Substitutions in a minibinder against a Hyphomicrobiales DUF4440 domain-containing protein

The surface covered by the binder comprised a pocket lined with aromatic and aliphatic side chains, the helix beside it, and a rim of charged and polar residues. It belonged to a DUF4440 domain-containing protein from Hyphomicrobiales. All structures and binding effects described here were computed rather than measured.

Target sequence: MTSTLLDIARQEIVELHEFFVRWFVDDGSPAPDFSRFEKAMAADMTMIPPEGVILDRAAVVEHVRSARGKVAGDFSITIEDVWSAYEDQNSILACYVEVQWRNGQWSRRRSSVLLSKNSSAPLGIEWRHLHETWLQAPNASQAV

Starting binder, 90 residues: MSLKELFEEKGLYDADDEGMDAMIRFLEDYLESRDLGPEARRAVERVIRAMAESDAAARRAIREAGRFFPRLAGRLYLVFLLQKGDPLSF

Structure prediction before any mutation:
């Protein structure tokens, strides 16, 4: 009956990445509702992608909005190894691995995310801060 | 004018083949319109050169520019990702 905060976090991480696949690739199917992504982002959300720049909510939301259909063809995302590094009554620091197949290349990143309860969010938790590092960057094997 | 407004005015969020040229022109105008210190100027110049070399070089140069221009570098990174069909994922 009652899901743990880790169970809810795992579901949110997986569902958001399912949204990205359906959003970034325009295969002729109806686009998913952008609000599913937008309402999951905390008002003060920030993100540090593997390149180490710092992104705020406005930049991230506008980027994702503009990215509808921008990924050509063969694209998939799998989430692995979700676990809790820290929890309190209202928040979880969840860690996971994102495995991406895009245009014939694998990549893997390890992500840490602070998710907090917010009853207005689609699954009742929102993304507050995300920090990522490469485990296997794309194009790492281009040396010849 | 905010960076968001400037990027919208220059069409930088319209990810297409012209977006890379628009980004380079934006950076060239940025160099001409600002009184930058020598290291900051060099960081912007490296981004411009790296965009002509390779994706890997451009990504490194944008990251390094973040030492001087964290908000500009973040927005350049996101525009670069759109231009390459490699949008941000989480």
């Amino acid at each position: 009956m009652t899901s743990t905060l880790l169970d809810i976090a795992r579901q949110e991480i997986v569902e958001l990445h399912e949204f990205f696949v359906r959003w970034f690739v325009d295969d002729g199917s109806p686009a998913p509702d952008f609000s599913r992504f937008e309402k999951a982002m905390a008002a003060d959300m920030t993100m540090i992608p593997p390149e180490g720049v710092i992104l705020d909510r406005a930049a991230v939301v506008e980027h994702v909005r503009s990215a509808r259909g921008k990924v050509a063809g063969d694209f998939s995302i799998t989430i692995e190894d979700v676990w809790s590094a820290y929890e309190d009554q209202n928040s979880i620091l969840a860690c996971y691995v994102e495995v991406q197949w895009r245009n014939g290349q694998w990549s893997r990143r390890r992500s840490s995310v602070l998710l907090s309860k917010n009853s207005s969010a689609p699954l009742g938790i929102e993304w507050r801060h995300l920090h990522e590092t490469w485990l296997q960057a794309p194009n790492a094997s281009q040396a010849v | 004018m905010s960076l968001k407004e400037l990027f919208e005015e220059k069409g930088l969020y319209d990810a297409d083949d012209e977006g890379m040229d628009a980004m380079i022109r934006f950076l060239e105008d940025y160099l001409e319109s600002r009184d930058l210190g020598p290291e900051a100027r060099r960081a912007v110049e490296r981004v411009i050169r790296a965009m002509a070399e390779s994706d890997a070089a451009a990504r490194r140069a944008i990251r390094e520019a973040g030492r001087f221009f964290p908000r500009l570098a973040g927005r350049l990174y996101l525009v670069f990702l759109l231009q390459k069909g490699d949008p941000l994922s989480f």

The binder laid its fifth helix against the target and extended its C-terminal loop into the pocket. Each variant was made from, and compared with, the best design so far, called the working design.

The first variant, Glu32→Arg, reversed a charge in binder helix 2, where the glutamate had no steady target contact. The complex showed essentially unchanged predicted binding. Arginine made no steady contact either and was not kept.

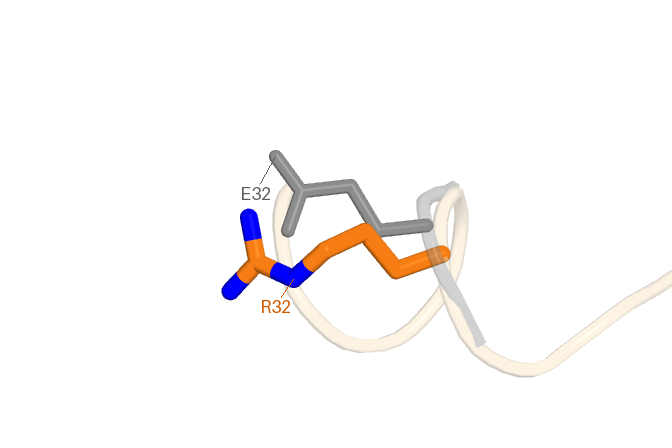
Glu32→Arg, with the old side chain gray and the new one orange; target residues, blue in the close-ups, are too distant to appear here. Only one of the repeated predictions is pictured each time, with dashes for its possible hydrogen bonds; some don't hold up in repeat predictions, and the text doesn't count them.

Met1→Ser shortened the binder's N-terminal side chain, which had no lasting contact with the target. The variant was flagged as probably indistinguishable from the working design. Serine also found no partner, and methionine stayed.

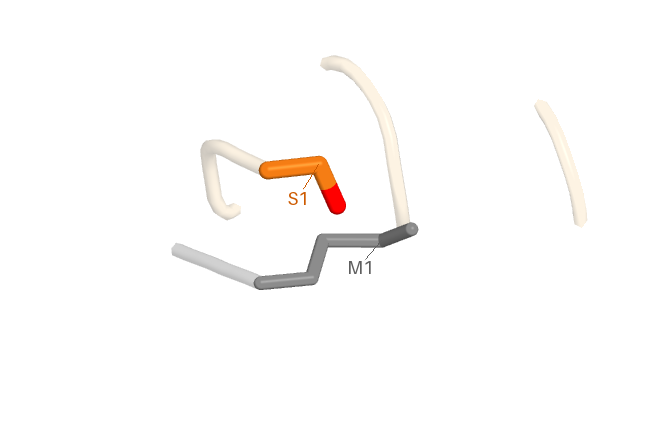
Met1→Ser, with no target residue near enough to draw.

Leu88→Phe enlarged a binder loop residue that rested against target Met47, Leu55, Val60 and His63. The binder was then predicted to hold on more loosely. Phenylalanine kept the backbone hydrogen bond to His63 but traded Leu55 for Val64, suggesting that a flat ring fitted this hydrophobic site less well than a branched chain.

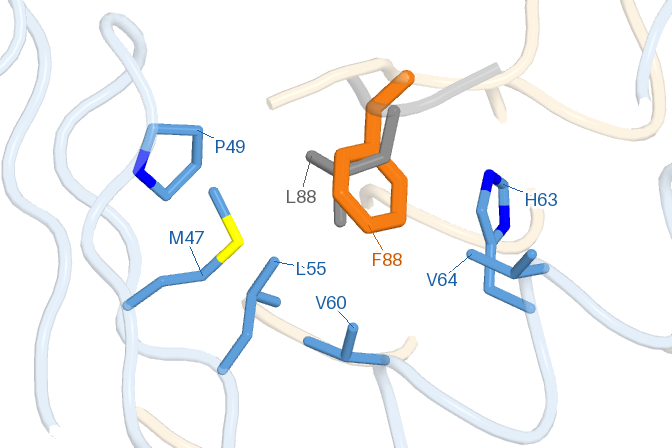
Leu88→Phe beside target Met47, Leu55, Val60, His63 and Val64.

Arg63→Tyr replaced a residue in binder helix 4 that lay against target Glu51. Computed binding was about the same. Tyrosine touched Glu51 and Gly52, so this position apparently did not need a positive charge, but the substitution was not adopted.

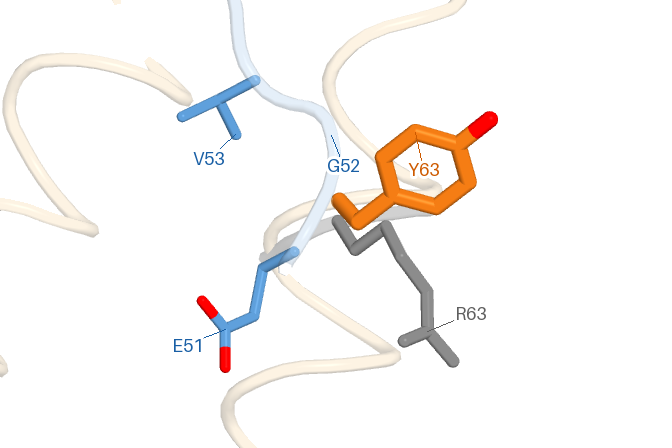
Arg63→Tyr near target Glu51, Gly52 and Val53.

Leu81→Phe altered a residue in binder helix 5 that only grazed target His63. It was flagged as probably far looser than the working design. The ring made no steady contact, while binder Arg59 lost its salt bridge to target Glu51, Leu78 its backbone hydrogen bond to His63, and Leu82 its contact with Ser66. The added bulk may have unseated the helix.

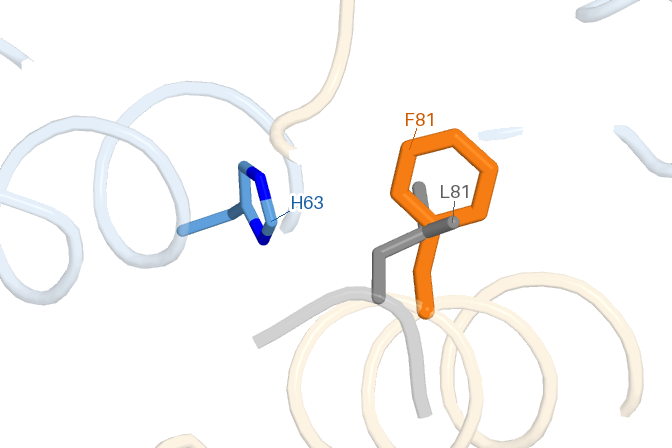
Leu81→Phe next to target His63.

Lys10→Glu reversed a charge in binder helix 1, at a position with no steady target contact. Predicted affinity rose greatly, and the variant became the working design. Glu10 did not engage the target itself. Binder Met1 gained a backbone hydrogen bond with target Glu62, although binder Glu5 came close to that same negative side chain and Arg63 left target Glu51. The effect was presumably indirect, and these contacts did not explain its size.

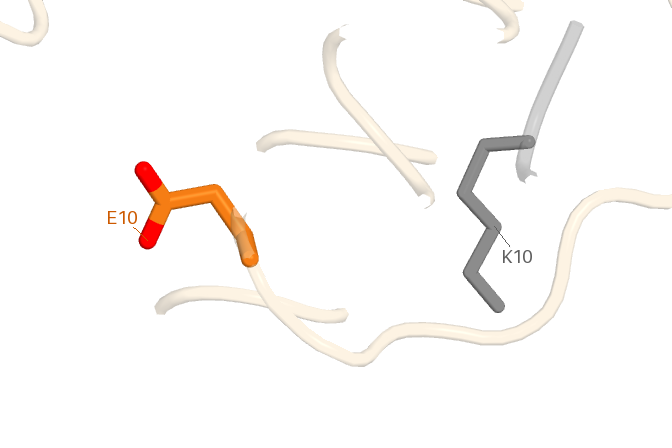
Lys10→Glu, with the old binder laid onto the new pose and no target residue in range.

Arg75→Leu removed a charge from binder helix 5, where the arginine now formed a salt bridge with target Asp56 and leaned on Ala59. The complex showed impaired binding in the prediction. Leucine made no steady target contact, and the Met1 hydrogen bond disappeared. This acidic part of the rim probably suited a long, positive side chain.

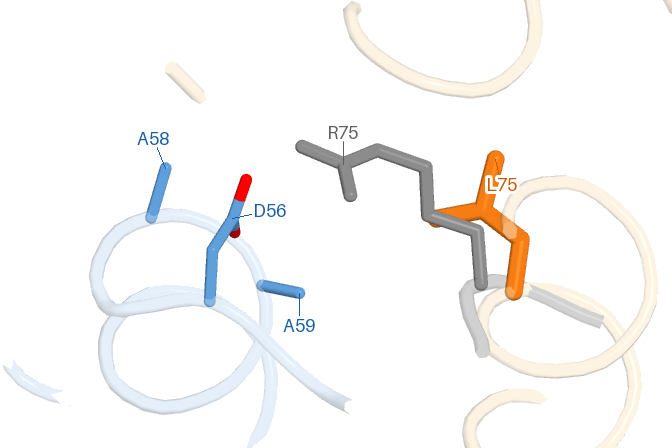
Arg75→Leu by target Asp56, Ala58 and Ala59.

Pro70→Ala replaced a proline in binder helix 5 that just brushed target Ile54. The variant was flagged as probably far looser, and its bound position could not be modelled reliably. Proline restricts the backbone and may have helped orient the helix, but no contacts were available to test that idea.

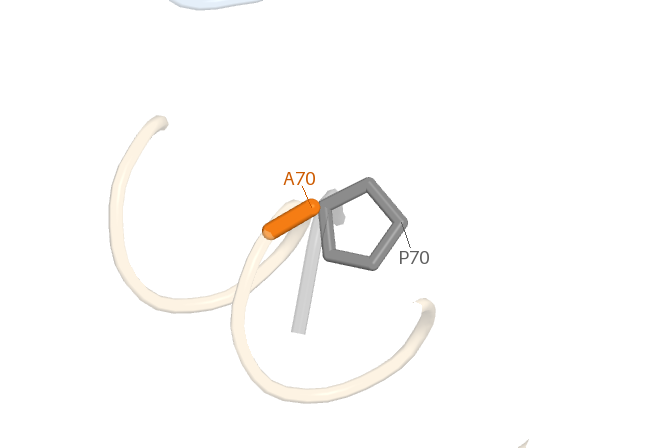
Pro70→Ala, with no target residue close enough to show.

Glu32→Arg was tried again, now alongside Glu10, with the original glutamate still lacking a target partner. The binder was expected to hold on about as tightly as the working design. Arg32 remained out of contact, although binder Arg63 returned to target Glu51. Glu32 was retained.

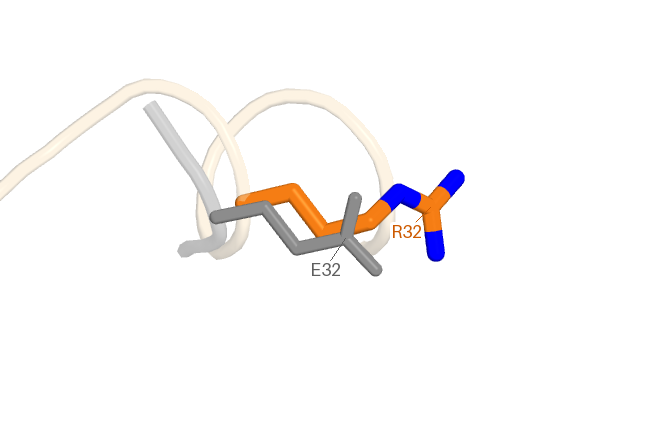
Glu32→Arg in the Glu10 background, with no target residue nearby.

Ser89→Leu changed the binder's penultimate residue, which hydrogen-bonded to target Glu98 and Gln100 and made a backbone hydrogen bond with Arg109. Modelled binding weakened. Leu89 kept only the last of these bonds and occupied the site formed by target Met47, Leu55, Val60 and His63, while binder Leu88 moved toward target Phe24 and Phe75. The adjacent leucines seemed to compete for one site, rearranging the loop.

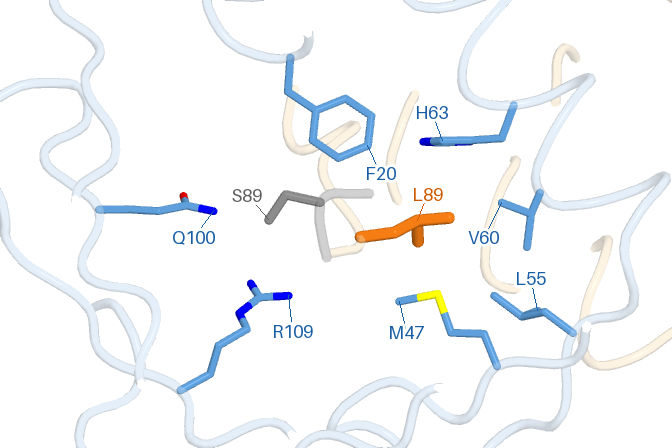
Ser89→Leu among target Met47, Leu55, Val60, His63, Gln100 and Arg109.

Gly85→Tyr added a side chain to the same binder loop, where glycine made a backbone hydrogen bond with target Arg102. It was flagged as probably much looser than the working design. Tyrosine preserved that bond and touched target Lys70, but binder Pro87 lost target Ala67 and the Met1 hydrogen bond broke. The loop may have needed glycine's small size or backbone freedom to enter the pocket well.

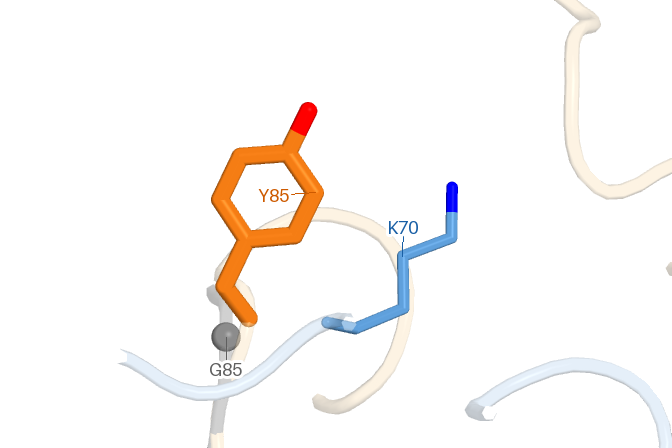
Gly85→Tyr beside target Lys70.

Glu5→His removed a negative charge in binder helix 1 that sat close to target Glu62. The binder was predicted to grip more loosely. Histidine made no steady contact, and the Met1 hydrogen bond to Glu62 was lost. Any benefit from relieving repulsion was apparently outweighed, perhaps by a shift of the N-terminus.

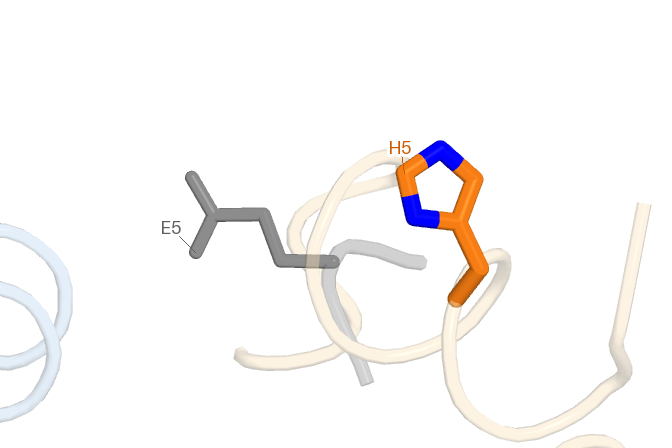
Glu5→His, with the old binder laid onto the new pose and no target residue in range.

Ser89→Lys returned to the binder serine that bonded with target Glu98, Gln100 and Arg109. The complex showed little change in computed binding, and serine stayed. Lysine kept the backbone bond to Arg109 and lay against target Phe24 and Phe75, close to the like charge of Arg102. Serine's side-chain bonds thus appeared replaceable, and lysine, unlike leucine, did not take over the Leu88 site.

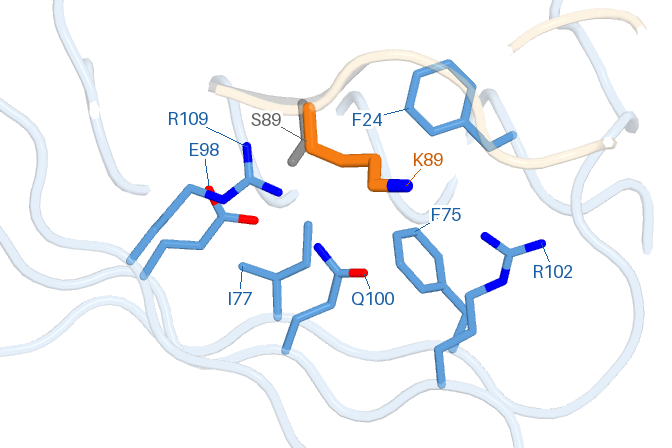
Ser89→Lys near target Phe24, Phe75, Glu98, Gln100, Arg102 and Arg109.

Glu8→Arg reversed another charge in binder helix 1 that had no steady target partner. It was flagged as probably tighter and was carried forward with Glu10. Arg8 stayed out of contact, while binder Met1 gained a backbone hydrogen bond with target Ala59 and Gly85 lost its bond to target Arg102. The contacts offered no clear explanation.

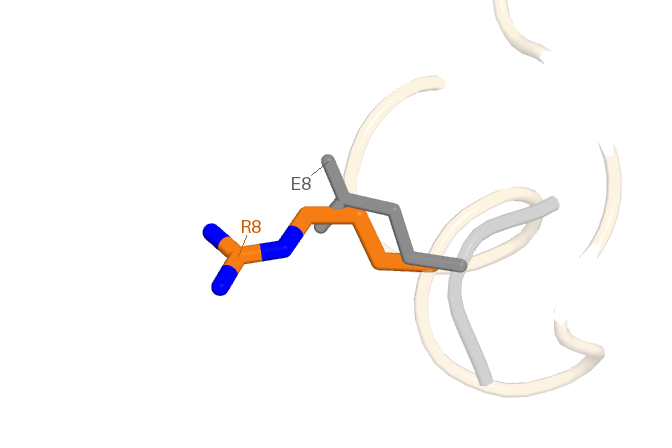
Glu8→Arg, with no target residue near enough to draw.

Leu82→Lys put a charge in binder helix 5 where leucine covered target His63, Ser66, Ala67 and Lys70. The binder was expected to hold on less tightly. Lysine touched only Ser66, hydrogen-bonding to its backbone, and binder Pro87 lost Ala67. The reduced nonpolar coverage, and possibly the nearby positive charge of Lys70, could account for the result.

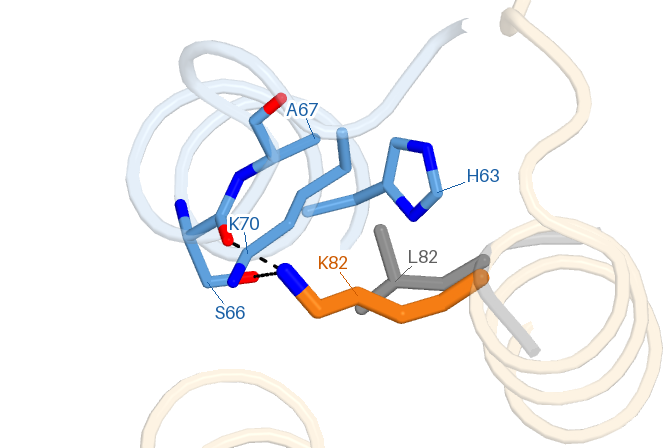
Leu82→Lys against target His63, Ser66, Ala67 and Lys70.

Phe68→Arg replaced an aromatic residue in binder helix 4 that had no lasting target contact. Predicted binding improved, and the substitution was kept. Arg68 made no steady contact, but binder Asp17 formed a salt bridge with target Lys70, and binder Met23 settled against target Glu62 and His63. Some contacts were lost, including binder Phe90's backbone hydrogen bond with target Ser111. A repositioning of the binder's helices may have produced the net gain.

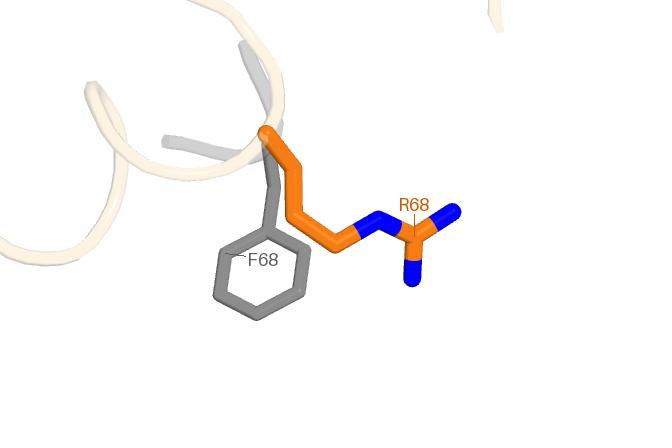
Phe68→Arg, with no target residue close enough to show.

The best design overall carried Glu8→Arg + Lys10→Glu + Phe68→Arg. It was predicted to bind far better than the starting design, and its interface was modelled with confidence.

Final binder: MSLKELFREEGLYDADDEGMDAMIRFLEDYLESRDLGPEARRAVERVIRAMAESDAAARRAIREAGRRFPRLAGRLYLVFLLQKGDPLSF

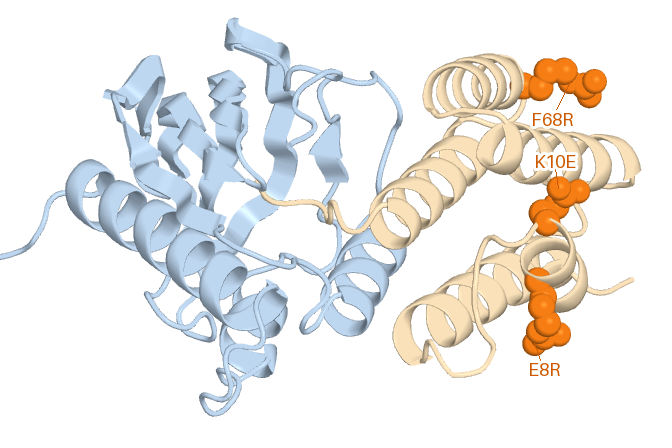
The final complex, with the target pale blue, the binder pale orange and the side chains that differ from the start as orange spheres.

The predictions favored a hydrophobic anchor in the pocket. Binder Phe90, which was never varied, sat among target residues including Leu16, Phe20, Phe37, Met47 and Trp127. Leading up to it, the loop did best with glycine at 85 and leucine at 88, while position 89 accepted serine or lysine. Along the target helix, nonpolar binder Leu78 and Leu82 covered Ala59, His63 and Ala67, joined by Met23 and Phe26 around Glu62. At the rim, complementary charges paired binder Arg71 and Arg75 with target Asp56, Arg59 with Glu51, Asp86 with Arg102, and Asp17 with Lys70. Of these pairings, only that of Arg75 was probed by substitution.

The predictions disfavored aromatic bulk at binder positions 81, 85 and 88, leucine at 89, lysine at 82, and the substitutions tried at Glu5, Pro70 and Arg75. Every computed gain came from placing a charged residue at a position without steady target contact, although not every such change helped. The results therefore favored preserving the contact residues and exploring the helices that support them.